Single mutations in a minibinder against a Micrurus Rotatin N-terminal domain-containing protein

The target is a Rotatin N-terminal domain-containing protein from Micrurus, possibly one domain of it.

Target sequence: MLAIAWIKLLLNLSFGEDGQQMIVKLNGGLDQLIEMARYKHRNSPDMILLILHNICFSPANKPKILANDKAVVLLSACLESDSLAARRIGASAIWALLHNYQKAKVTLKNPSLKRRVDEAFMSEKKCLQQPQEGQEKTYHIKCLETLVQLLSS

Starting binder sequence: DDDDDDDDPETKKLKKEVLKLAVKVFKKMNADISEKELKRIIRKALKGMNKEELRLFIEEILEAL

Co-folded model of the target and the binder:
Amino acid sequence: MLAIAWIKLLLNLSFGEDGQQMIVKLNGGLDQLIEMARYKHRNSPDMILLILHNICFSPANKPKILANDKAVVLLSACLESDSLAARRIGASAIWALLHNYQKAKVTLKNPSLKRRVDEAFMSEKKCLQQPQEGQEKTYHIKCLETLVQLLSS
Amino acid sequence: DDDDDDDDPETKKLKKEVLKLAVKVFKKMNADISEKELKRIIRKALKGMNKEELRLFIEEILEAL
Repeated sequence: MLAIAWIKLLLNLSFGEDGQQMIVKLNGGLDQLIEMARYKHRNSPDMILLILHNICFSPANKPKILANDKAVVLLSACLESDSLAARRIGASAIWALLHNYQKAKVTLKNPSLKRRVDEAFMSEKKCLQQPQEGQEKTYHIKCLETLVQLLSS
Repeated sequence: DDDDDDDDPETKKLKKEVLKLAVKVFKKMNADISEKELKRIIRKALKGMNKEELRLFIEEILEAL
């Protein structure tokens, strides 16, 4: 079982491409991160989700992540989180998997994810905030718009 | 090249211990990277950790071993 301090070390590693690849090469590491994100989200769920998000950006990692059914289910569920950070992380991770990797559509093209992405996009557009705080939300909404297009055709 | 700098002596000691343990864990978990490269990568990650995080890491890993 991963310790909280171990998670912090992994997060720091995940911001570099060499660390991203190293994390995915660990035996059982991806599965363990996914399980921790499901069980322990009350304490450090955003750190674990951010690790998963960061490793999605390494092209070498995309096939392994997409082959893990639990990873896709987890990221899809993030779109409905009460936490804006989790919703943003989930959308960005799904986008990263699709970016320049057309085979990702085979795994991610499903009615449940499409519905969740469509609903998240509409919901986020309705929740307009002050303009100066909207930069982060504007990026999130544009990410979701791109996902709607990629999944709907 | 990615050293210590302004860390107090206790923090430097803790980082050395964490580095040793983290390298062992990564090698045991089938990290296909030379020990020299592992140390380089892990040292970068340690710069963002404070004393409490470093102590907790040591306690938790030793407990697991």

All structures and binding effects described here come from computational prediction rather than measurement.

Round 1 puts glutamate in place of Asp3 of the starting binder, and the mutation is predicted to be neutral. Neither residue at this loop position makes a lasting contact with the target. The starting sequence remains the working design, which changes only when a mutation improves on it.

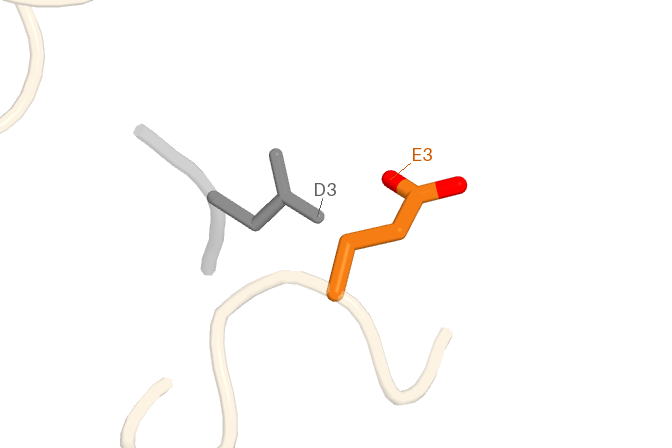
Glutamate (orange) in place of binder Asp3 (gray), with no target residue (blue in close-ups) near enough to be drawn. Only one of the repeated predictions is pictured each time, with dashes for its possible hydrogen bonds; some don't hold up in repeat predictions, and the text doesn't count them.

Round 2, with glutamate in place of Met49, is computed to be unfavorable. The loop methionine rests against target Leu9, whereas glutamate forms a salt bridge with target Lys8 and a hydrogen bond to Asn12. Binder Glu53, Leu56 and Phe57 also lose their packing against target Lys8, Ala5 and Trp6, respectively. The new polar bonds apparently do not repay the lost nonpolar contact.

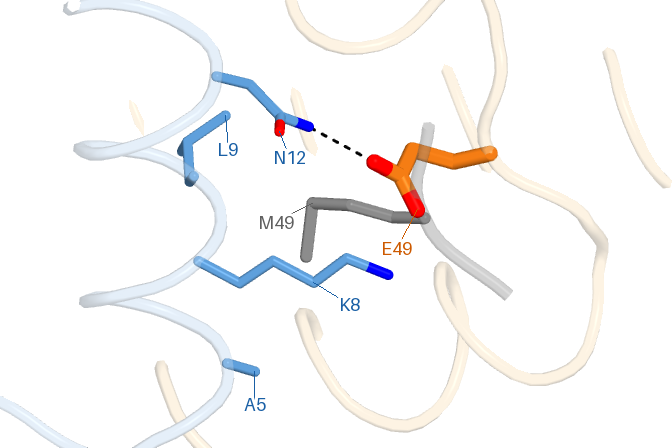
Glutamate in place of binder Met49, with target Ala5, Lys8, Leu9 and Asn12.

In round 3, tyrosine in place of Met29 ranks about level with the working design. Methionine, in the binder's first helix, lies against target Leu26 and shares a backbone hydrogen bond with Asn27. Tyrosine only grazes these residues and Lys25, a loss perhaps offset by new contact between binder Asn30 and target Lys25.

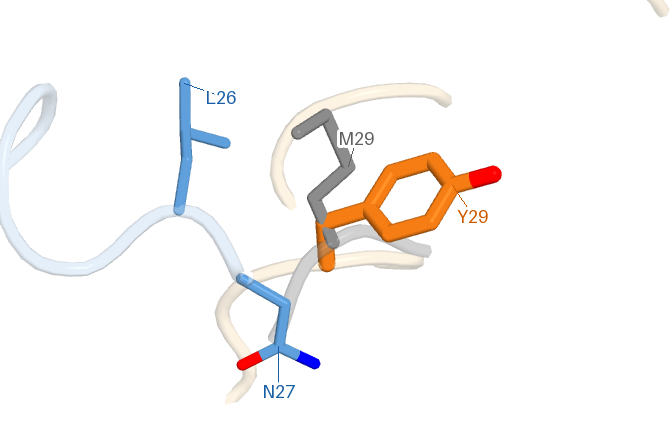
Tyrosine in place of binder Met29, with target Leu26 and Asn27.

Round 4 introduces glycine in place of Asn30, which is predicted to be advantageous and is carried forward. Asparagine skims target Lys25 and Asn27, and glycine only Asn27. The neighboring binder Met29 gains another backbone hydrogen bond to Asn27, although binder Ile33 and Ile41 lose contact with target Met22. Glycine allows backbone angles that other residues disfavor, which may help this loop settle beside the target.

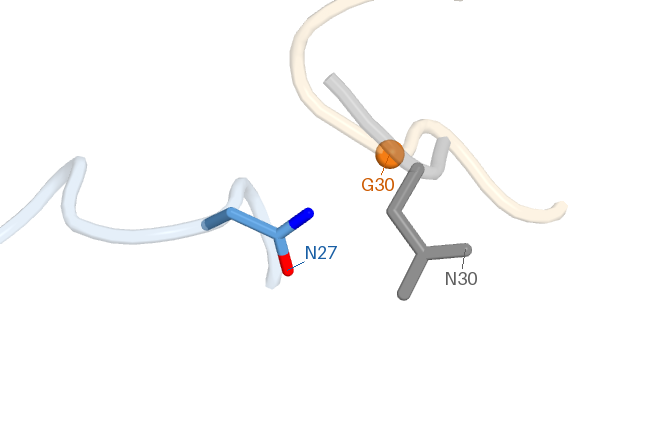
Glycine in place of binder Asn30, with target Asn27.

With histidine in place of Phe57, the design of round 5 ranks far worse. Phenylalanine projects from the third helix onto target Ala5, Trp6 and Leu9. The histidine variant cannot be placed reliably, so its contacts are unknown, but a polar ring is probably a poor match for this hydrophobic patch.

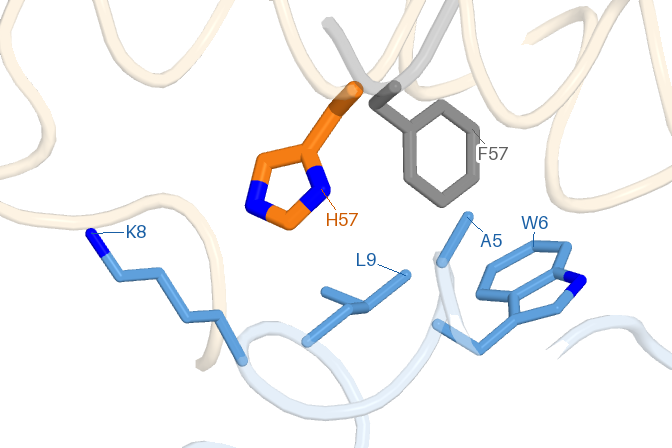
Histidine in place of binder Phe57, with target Ala5, Trp6, Lys8 and Leu9.

Methionine in place of Ile41, in round 6, is expected to give a stronger binder and joins the working design. Isoleucine, in the second helix, touches target Leu13 and Asp18; methionine keeps both and also reaches Met22. Binder Ala31 gains contact with target Met22 as well, and binder Met49 with target Lys8. The longer, unbranched side chain plausibly fits this surface more closely.

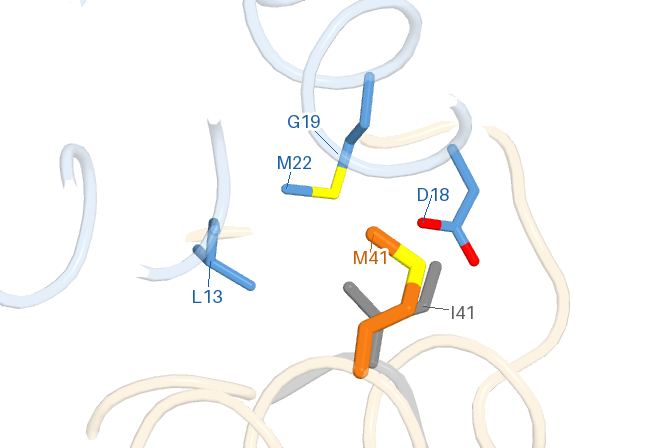
Methionine in place of binder Ile41, with target Leu13, Asp18, Gly19 and Met22.

Round 7 puts leucine in place of Ala31 and is predicted to be severely damaging. Alanine at this loop position touches target Met22, and leucine adds Leu26. However, binder Met29 loses a hydrogen bond to target Asn27, binder Leu38 leaves Met22, and binder Glu60 loses its hydrogen bond to the backbone of target Ile4. Such scattered losses suggest that the extra bulk shifts the whole binder.

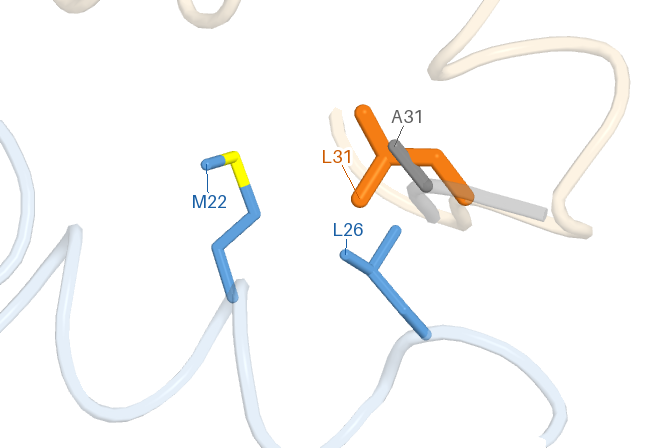
Leucine in place of binder Ala31, with target Met22 and Leu26.

In round 8, leucine in place of Phe57 is computed to be favorable and is retained. Leucine covers the same target residues as phenylalanine: Ala5, Trp6 and Leu9. Nearby, binder Glu53 takes over from Met49 in packing against target Lys8. Together with the histidine result, this suggests that the site needs hydrophobicity rather than a ring, although the contacts do not show clearly why leucine is preferred.

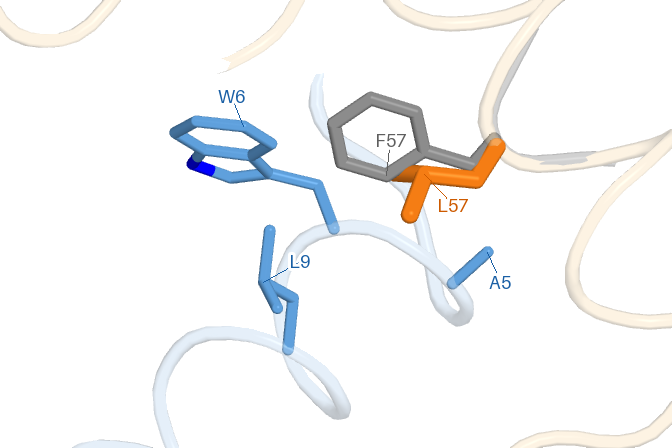
Leucine in place of binder Phe57, with target Ala5, Trp6 and Leu9.

Phenylalanine in place of Met49, in round 9, is predicted to be tolerated without benefit. The ring keeps methionine's contact with target Leu9 and adds Lys8, while binder Leu46 also meets Leu9. Additional contact evidently need not improve a design.

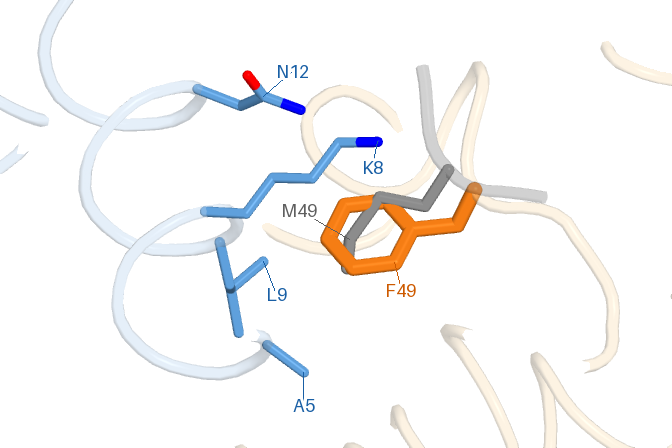
Phenylalanine in place of binder Met49, with target Ala5, Lys8, Leu9 and Asn12.

Round 10, with leucine in place of Phe26, leaves the ranking essentially unchanged. From the first helix, phenylalanine spans target Trp6, Leu10, Leu13, Met22 and Leu26. Leucine gives up Leu10 and Leu13, and binder Leu38 parts from Met22. A hydrophobic side chain that still bridges Trp6, Met22 and Leu26 may be sufficient.

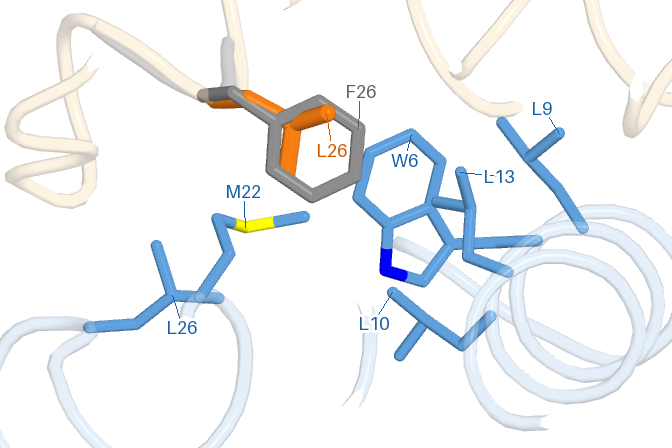
Leucine in place of binder Phe26, with target Trp6, Leu9, Leu10, Leu13, Met22 and Leu26.

In round 11, proline in place of Asp5 is computed to make little difference. Neither residue engages the target steadily, so removing a charge and restricting the backbone here probably has no bearing on the interface.

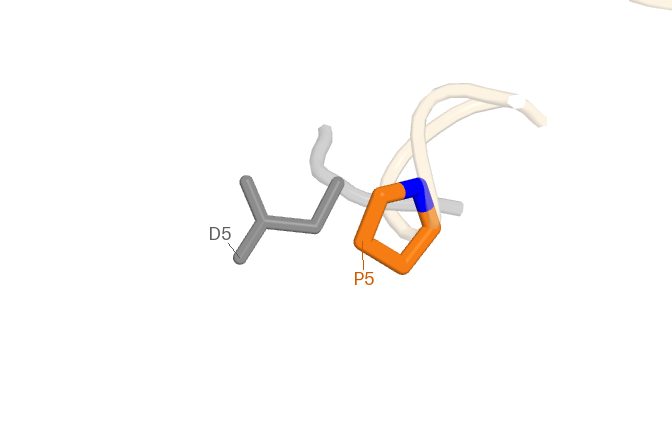
Proline in place of binder Asp5, with no target residue near enough to be drawn.

Round 12 introduces methionine in place of Ala64, and the design is expected to bind about as well as before. Alanine, near the end of the third helix, only brushes target Met1, whereas methionine lies against Trp6. Binder Phe26 gains target Leu9, while binder Met49 moves from Leu9 to Lys8. These changes may roughly cancel.

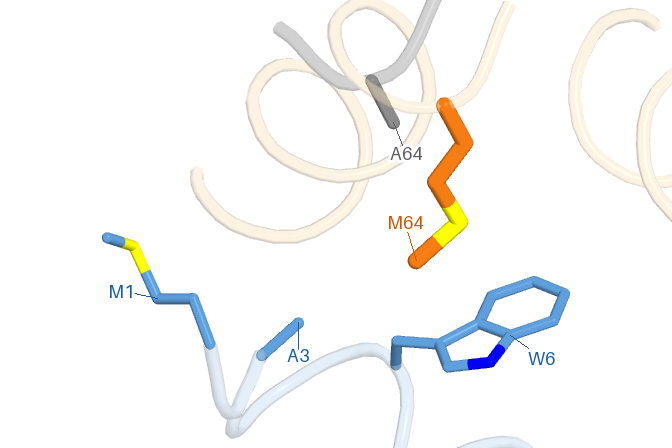
Methionine in place of binder Ala64, with target Met1, Ala3 and Trp6.

Serine in place of Ile61, in round 13, is predicted to be neutral. Isoleucine's nonpolar contact with target Trp6 gives way to a hydrogen bond with the same residue. Binder Ala22 now touches Trp6, and binder Met49 again trades target Leu9 for Lys8. The new interactions around the tryptophan may compensate for the smaller side chain.

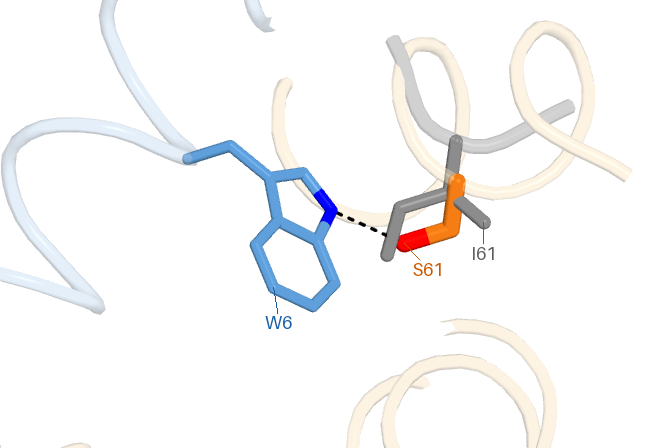
Serine in place of binder Ile61, with target Trp6.

With aspartate in place of Glu53, the design of round 14 ranks about the same. Both acids sit against target Lys8 and form a salt bridge with it, so the pairing seems to accommodate either length.

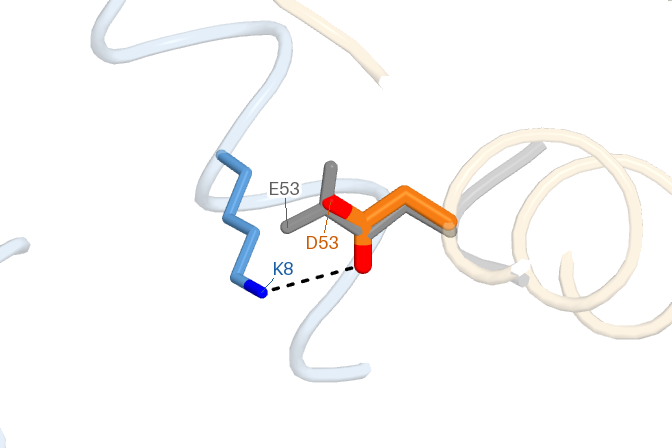
Aspartate in place of binder Glu53, with target Lys8.

Round 15 puts glutamine in place of Met29 and is computed to be neither favorable nor unfavorable. Glutamine, similar in length, preserves the contact with target Leu26 and the hydrogen bonds to Asn27. These bonds involve the backbone, which may explain why the side chain matters little.

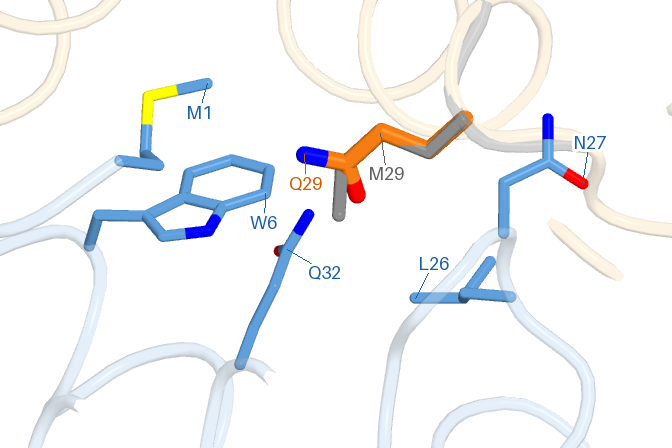
Glutamine in place of binder Met29, with target Met1, Trp6, Leu26, Asn27 and Gln32.

In round 16, tyrosine in place of Met49 is predicted to be tolerated, with no gain. Tyrosine retains contact with target Leu9, adds Lys8, and hydrogen bonds to the backbone of Ala5 and Leu9. In a possible trade-off, binder Glu53 loses its packing against Lys8, and binder Leu57 against Leu9.

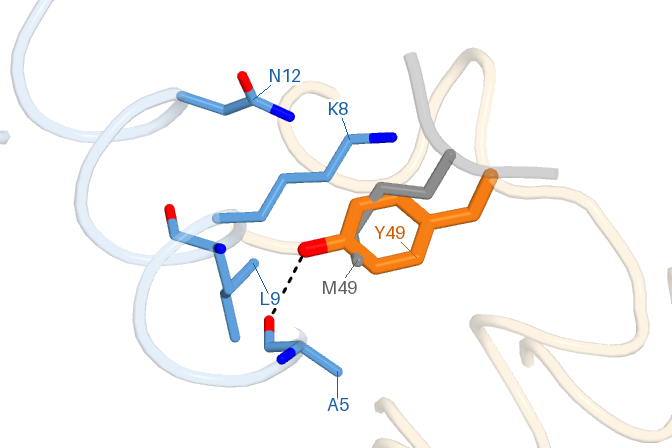
Tyrosine in place of binder Met49, with target Ala5, Lys8, Leu9 and Asn12.

Lysine in place of Arg40, in round 17, ranks on a par with the working design. Arginine forms a salt bridge from the second helix to target Asp18, while lysine finds no stable partner, and binder Ile33 loses contact with target Met22. The salt bridge appears to contribute little.

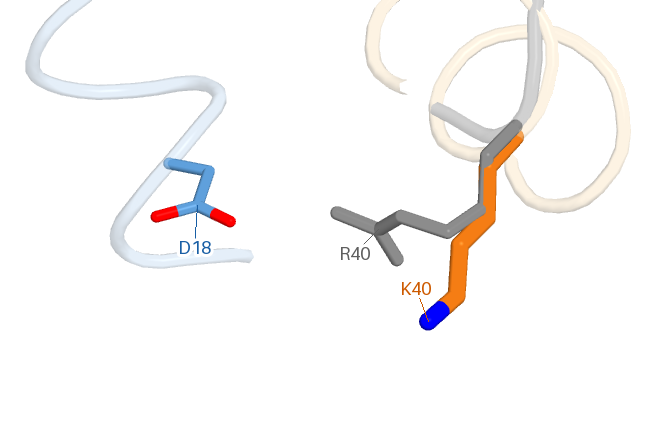
Lysine in place of binder Arg40, with target Asp18.

The best design overall carries glycine in place of Asn30, methionine in place of Ile41 and leucine in place of Phe57. It ranks far better than the starting binder, and its interface is predicted with confidence.

Final binder sequence: DDDDDDDDPETKKLKKEVLKLAVKVFKKMGADISEKELKRMIRKALKGMNKEELRLLIEEILEAL

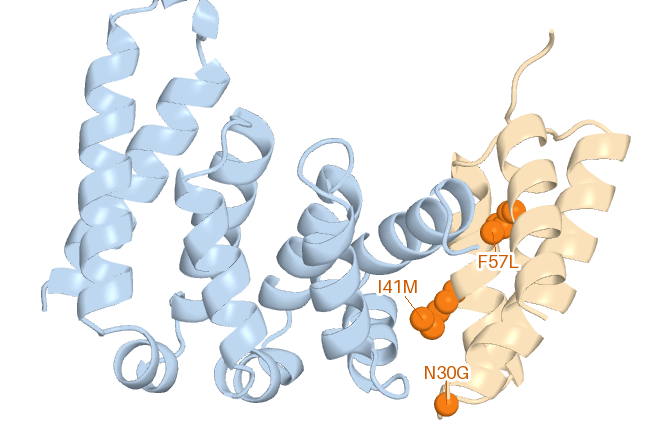
The final complex, with the target pale blue, the binder pale orange and the mutated positions Gly30, Met41 and Leu57 as orange spheres.

The predictions favor a binder that covers the target's hydrophobic surface, from Ala5, Trp6 and Leu9 to Leu13, Met22 and Leu26, with well-fitted nonpolar side chains. On the binder, this means leucine at position 57, methionine at 41, phenylalanine or leucine at 26, and methionine, phenylalanine or tyrosine at 49. They also favor small loop residues, glycine at 30 and alanine at 31, beside the backbone hydrogen bonds from position 29 to target Asn27.

Binder Val25, Leu38, Ala45, Leu56 and Glu60 also line the modelled interface, but no alternatives are tested there. Either acid serves at position 53 opposite target Lys8, and positions 29, 40, 61 and 64 accept the substitutions tried, as do 3 and 5 outside the interface. The predictions disfavor glutamate at 49, despite its salt bridge, and weigh most heavily against polar histidine at 57 and bulky leucine at 31.